User: A phenylalanine juts from a helix of my target, a disulfide oxidoreductase, at the site facing a nanobody binder.

Target: MEKITKEMILEKVITKYPKTVEVFFKNGLPCATCQLVSGETVEQAAESHGIKLEKLLKDLNSSIKKK

Starting nanobody: QVQLVESGGGLVQPGGSLRLSCAASGSADEVLYHGWYRQAPGKQRELVAHIFSSGSTEYADSVKGRFTISRDNAKNTVYLQMNSLKPEDTAVYYCNELSLYPDPDSPYGGSLGYSWGQGTQVTVSS

Structure prediction before any mutation:
């Protein structure tokens, strides 16, 4: 079961799993933290920035399995 | 919440060095990110360097090998060591911080906030 889903709000993901900030930056979302108040979901942010959603979700969920 | 104050700017000759400091006051649950940005006259603010809570760093291509970002958690201070300065490094340098704050009203357990400093002028000229 994936803990981070495409429907989750970016701010929720980062507040629950703070280490995901680095994952967003590395995936080409350097402004994802600047757009936290917009209420975008992971899916919406990926679409607006031309990022492959499946890869982003994989990287995000992998990052929270690390210590 | 957190207030940031930059210092260490000034006038320096090409090839010189400066060390910028970004001191944080106030408190946050967790500091997630620090960045140094710069803005030259007539240009957009650009990223210079950043450091994540993990210690991971990244630099703009234009400054790689010359600038180093570091953090002293005991002093709540982030530094930018600038070596081999060039006239094109002339700008106002800003630091920022992304932090997590407690928020009992949030359904997510906390709030995120960006903080920016006021900027410090760096001028590289003969």

How should I read the results of changing it?

Advisor: Every structure and every shift in binding here is computed, not measured.

User: The first round is Y114I, in CDR3, where the tyrosine rests on target T33. True or false: the nanobody no longer binds as well.

Advisor: False; it is predicted to bind better, and the change is kept. Isoleucine lies against target A32, suggesting this loop accommodates a smaller side chain more easily.

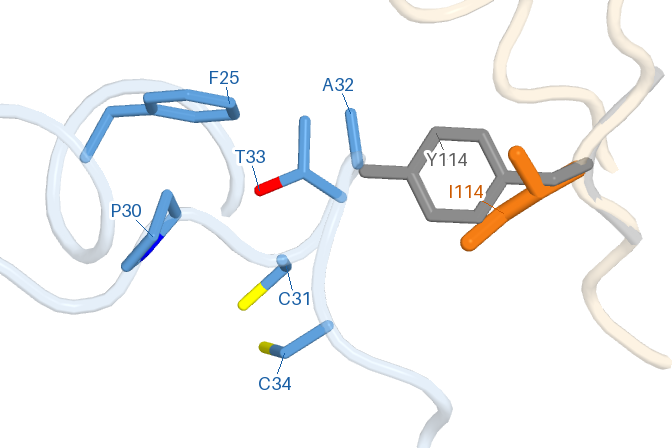
Y114I beside target A32 and T33, with the old side chain gray, the new one orange and target residues blue. Only one of the repeated predictions is pictured each time, with dashes for its possible hydrogen bonds; some don't hold up in repeat predictions, and the text doesn't count them.

User: Binder L112 contacts target E11, I14 and L36, and its backbone hydrogen-bonds to E11. Describe the effect of L112G on affinity.

Advisor: Predicted affinity falls sharply, so leucine stays. No reliable binding arrangement emerges. Glycine probably strips away hydrophobic contact and loosens the loop.

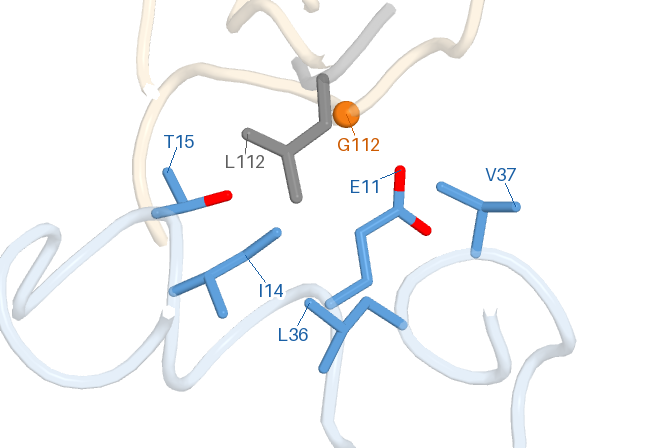
L112G near target E11, I14 and L36.

User: Binder Y33 touches target F25 and A32, while binder E58 forms a salt bridge with target K26. Does Y33T+E58W cost any binding?

Advisor: No, predicted binding improves, making this the best design so far. The threonine only grazes target V21, while tryptophan meets target F25 and binder L47 reaches target P30. Aromatic packing may outweigh the salt bridge, though this round cannot separate the changes.

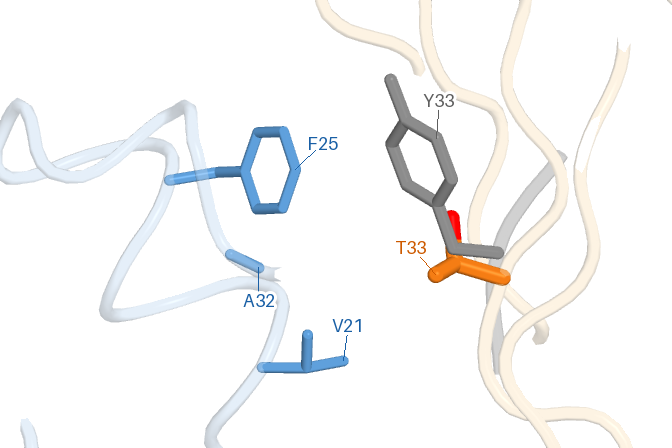
Y33T near target V21, F25 and A32.

User: Binder G110 just brushes target T15. What does G110I do to the strength of the complex?

Advisor: Nothing notable is predicted, so glycine stays. Isoleucine settles against target T15, but binder Y108 leaves target K12, perhaps cancelling the gain.

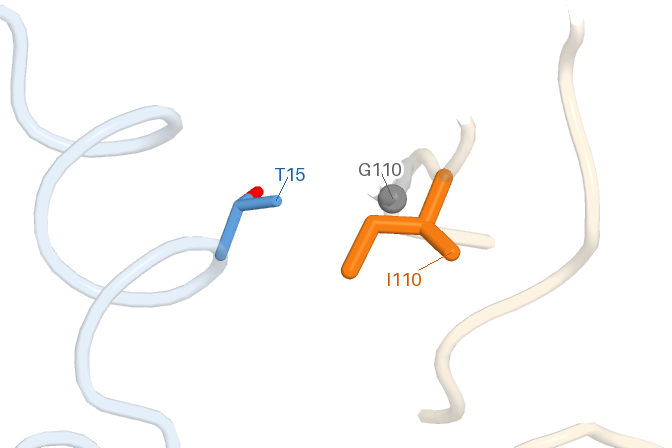
G110I beside target T15.

User: Binder Y108 lies along target K12, T15 and K16. True or false: Y108D makes a weaker binder.

Advisor: False; predicted binding barely shifts, and the change is not adopted. Aspartate only skims target K16, and binder L98 loses target L36. The tyrosine's contacts may be worth little, or attraction to the lysines may compensate.

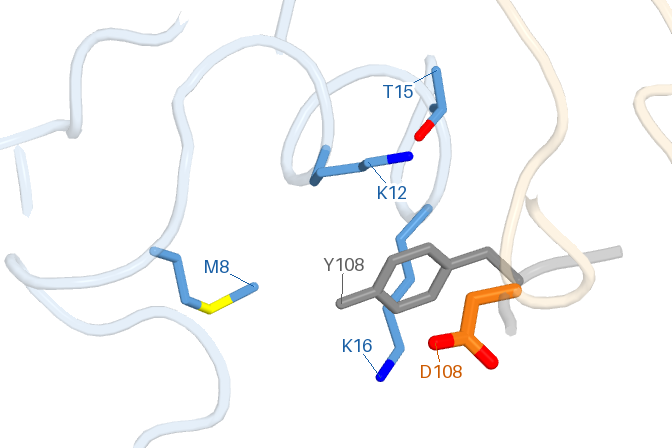
Y108D near target K12, T15 and K16.

User: Binder L32 touches target P18, and binder F52 covers target V21, E22 and F25. True or false: with L32W+F52H, binding falls short of the best design so far.

Advisor: True, it is predicted to bind far less well, and the pair is dropped. No dependable placement is found. Tryptophan may crowd the helix, or histidine may be too polar for the patch.

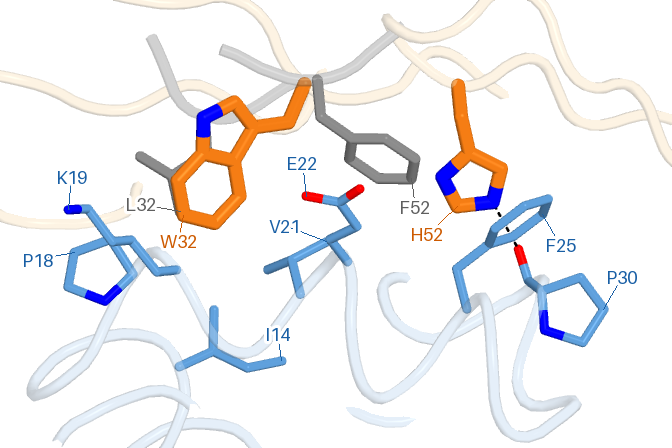
L32W+F52H near target P18, V21, E22 and F25.

User: With binder L32 still on target P18 and binder G110 grazing target T15, describe the effect of L32I+G110R.

Advisor: Predicted affinity rises, and both changes carry forward. Isoleucine touches target P18 and V21, and binder L100 gains target P18, while arginine only brushes target T15 and P18. A closer hydrophobic fit is plausible, but neither change can be credited alone.

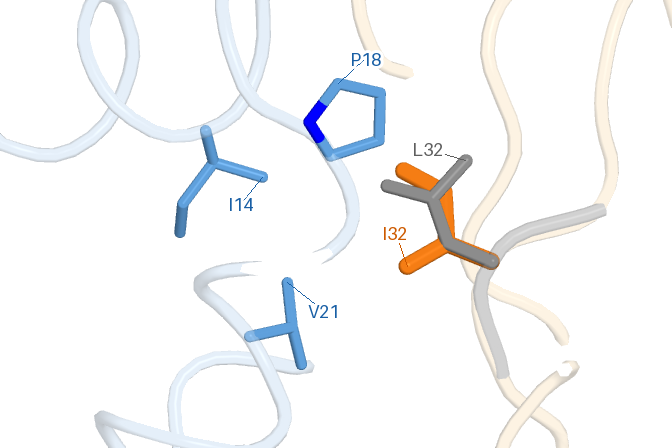
L32I near target I14, P18 and V21.

User: Binder L100 now sits against target T15 and P18. Does L100F cost us anything?

Advisor: Yes, predicted binding drops, so leucine remains. Phenylalanine keeps both contacts, and binder R110 hydrogen-bonds to the target T15 backbone, but binder E30 and I32 lose target P18. The ring may nudge CDR1 away.

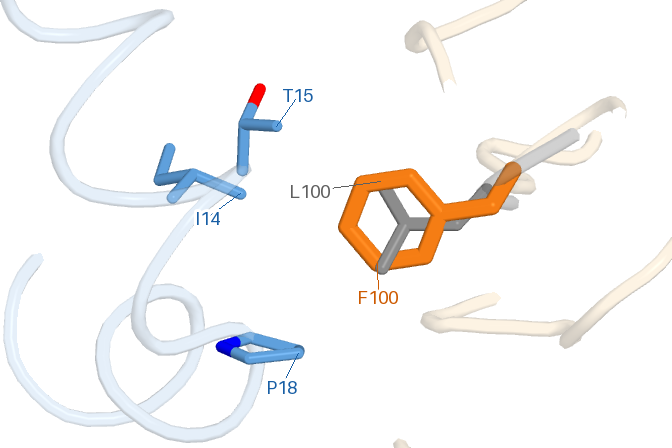
L100F near target I14, T15 and P18.

User: Binder L112 meets target E11 and I14, and binder I114 meets target T33 and L36. What does L112P+I114Y do to the complex?

Advisor: It is predicted to weaken it, and is discarded. Proline touches target E11 and L36, tyrosine only L36, and binder N96, L98 and W116 each lose a contact. Tyrosine already fared worse here, so proline's share is unclear.

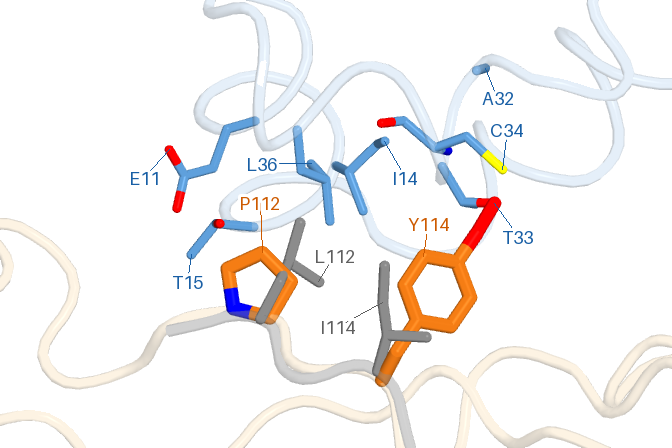
L112P+I114Y near target E11, I14, T33 and L36.

User: Binder F52 spans target V21, E22 and F25, with binder L112 on target E11 and I14. True or false: F52I+L112F makes a weaker binder.

Advisor: True, much weaker by prediction, so neither is kept. Both positions retain their partners, and phenylalanine adds target L36 and V37. CDR2 gains contacts too, but binder I32, Y37 and L47 lose target P18, T33 and P30, respectively. The nanobody may shift into a poorer overall fit.

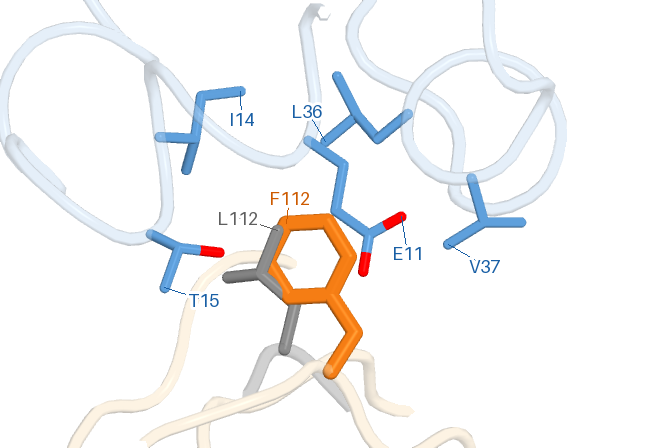
L112F near target E11, I14, L36 and V37.

User: Binder L98 leans on target L36. True or false: with L98Y, the nanobody no longer binds as well.

Advisor: True, predicted binding is far poorer, and leucine stays. Tyrosine reaches target V21 and A32 and hydrogen-bonds to the backbone of target C31 and A32. However, binder N96 loses its bond to target A32, and binder W116 leaves target T33. The larger ring seems to displace its neighbours.

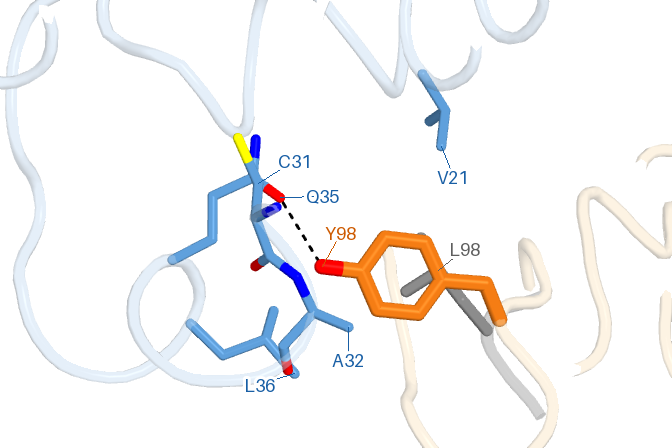
L98Y near target V21, C31, A32 and L36.

User: Binder N96 hydrogen-bonds to the target A32 backbone, and binder I114 touches target T33 and L36. Describe the effect of N96L+I114H.

Advisor: Predicted affinity holds steady, and the best design so far stands. Leucine skims target A32 and T33, histidine meets target T33 and C34, and binder L98 loses target L36. The hydrogen bond appears dispensable, at least in this pairing.

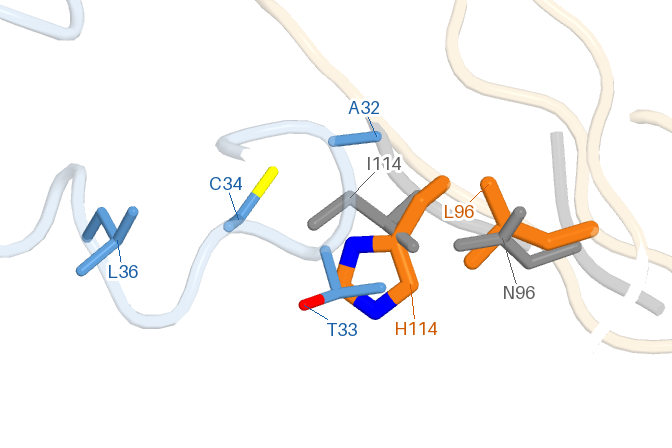
N96L+I114H near target A32, T33, C34 and L36.

User: Binder H50 rests on target F25, and binder L100 on target T15 and P18. Does H50S+L100A cost any binding?

Advisor: Yes, the predicted loss is large, and the pair is dropped. Serine still touches target F25, but alanine has no lasting contact. Binder N96 loses its hydrogen bond, although binder T33 and R110 gain contacts. Losing leucine's hydrophobic surface may be responsible, but serine could contribute.

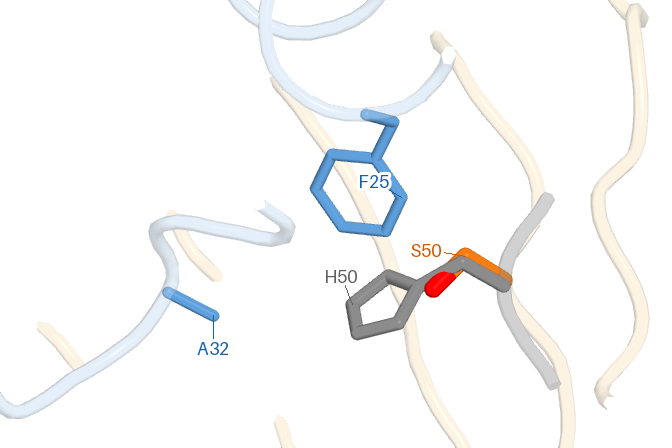
H50S near target F25 and A32.

User: Binder W58 lies against target F25. What does the reversion W58E do to the complex?

Advisor: It greatly weakens the modelled complex, so tryptophan stays. Glutamate hardly reaches target K26, and binder L47 loses target P30. This isolates position 58 and suggests that covering the target's phenylalanine is worth more than an exposed charge pair.

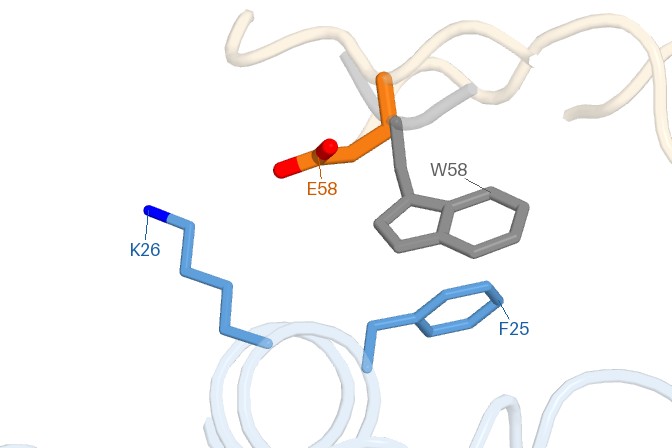
W58E beside target F25 and K26.

User: Binder I114 contacts target T33 and L36. True or false: I114T makes a weaker binder.

Advisor: False; computed binding hardly moves, and isoleucine is retained. Threonine only grazes target A32 and T33, and binder N96 loses its hydrogen bond. Avoiding tyrosine's bulk may matter more here than close packing.

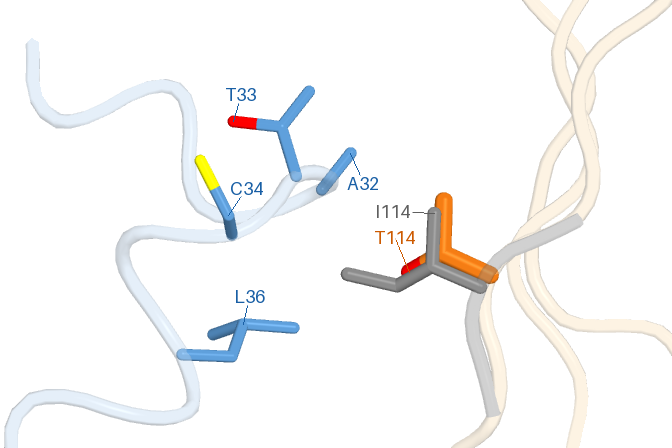
I114T near target A32, T33 and L36.

User: Binder L98 touches target L36, and binder L112 touches target E11 and I14. True or false: with L98R+L112V, binding no longer matches the best design so far.

Advisor: True, it is predicted to be far worse, and both leucines stay. No trustworthy complex emerges. Burying arginine's charge could be costly, and valine may be too short.

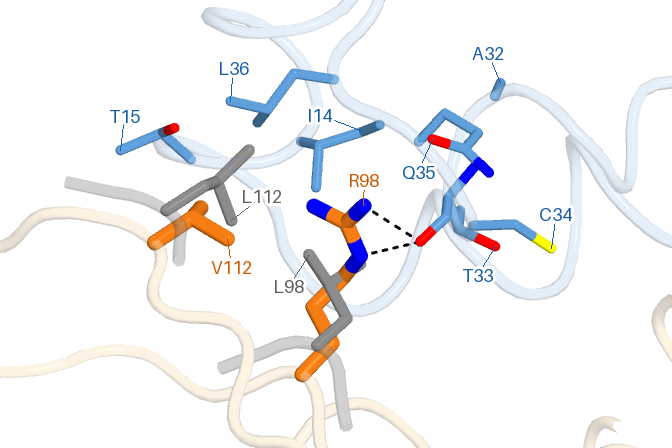
L98R+L112V near target I14, A32 and L36.

User: Binder F52 sits over target V21, E22 and F25. Describe the effect of F52R.

Advisor: Predicted affinity falls steeply, so phenylalanine remains. The nanobody finds no convincing placement. Although target E22 offers an opposite charge, this patch probably needs a hydrophobic ring.

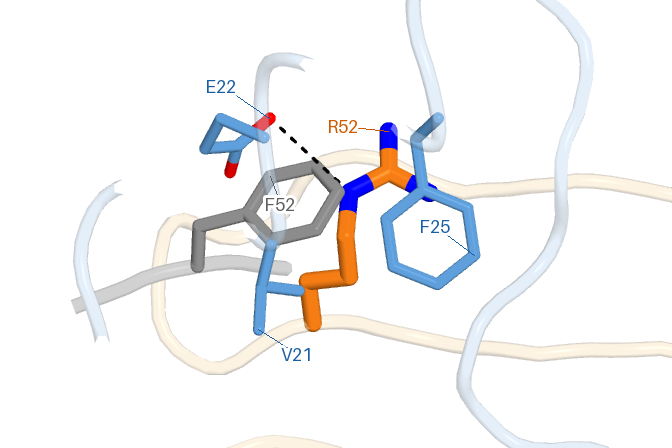
F52R near target V21, E22 and F25.

User: Binder S54 hydrogen-bonds to target E22, and binder R110 brushes target T15 and P18. Does S54G+R110G cost us anything?

Advisor: Yes, predicted binding declines, and the pair is not kept. Binder G54 has no stable contact, G110 just skims target T15, and binder L100 loses target P18. The missing hydrogen bond, looser loops or both could explain it.

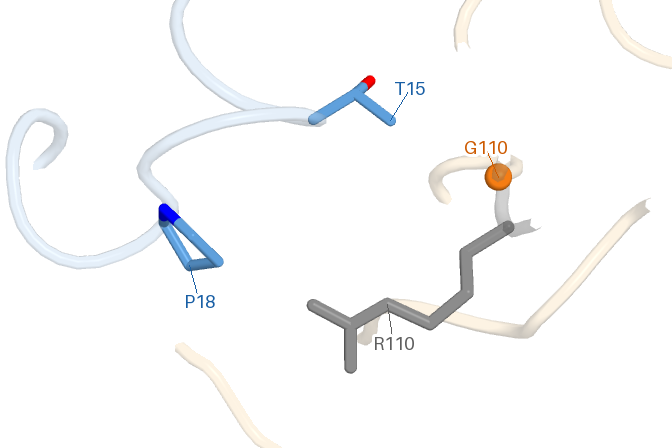
R110G near target T15 and P18.

User: Which design is best overall?

Advisor: The one carrying L32I+Y33T+E58W+G110R+Y114I. It is predicted to bind far better than the start, with moderate confidence in its modelled interface.

Final nanobody: QVQLVESGGGLVQPGGSLRLSCAASGSADEVITHGWYRQAPGKQRELVAHIFSSGSTWYADSVKGRFTISRDNAKNTVYLQMNSLKPEDTAVYYCNELSLYPDPDSPYGRSLGISWGQGTQVTVSS

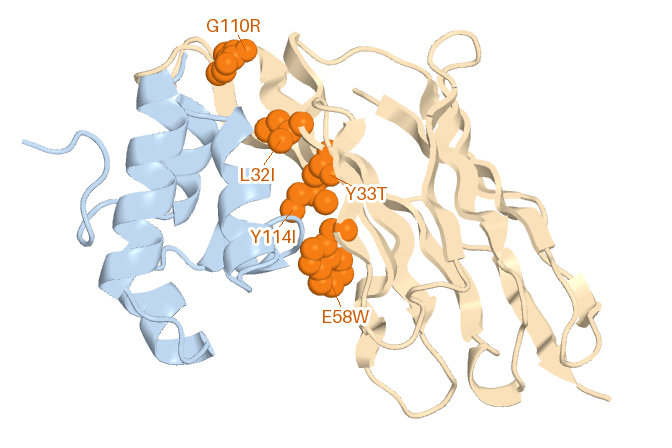
The whole final complex, with the target pale blue, the binder pale orange and side chains that differ from the start as orange spheres.

User: What does this target want from a binder?

Advisor: The predictions favor aromatic cover around target V21 and F25, supplied by binder F52 and W58. They also favor leucines at binder 98, against target L36; at 100, against target T15 and P18; and at 112, against target E11 and I14. Binder S54 and S56 offer hydrogen bonds to target E22, though their individual worth is untested, and binder I32 and R110 are supported as a pair. Binder 108 is more forgiving, and 114 accepts isoleucine or threonine.

They disfavor arginine at binder 52, glutamate at 58, glycine at 112, and large rings at 98, 100 or 114. Extra contacts are no guarantee of better predicted binding, especially when neighbouring residues lose theirs.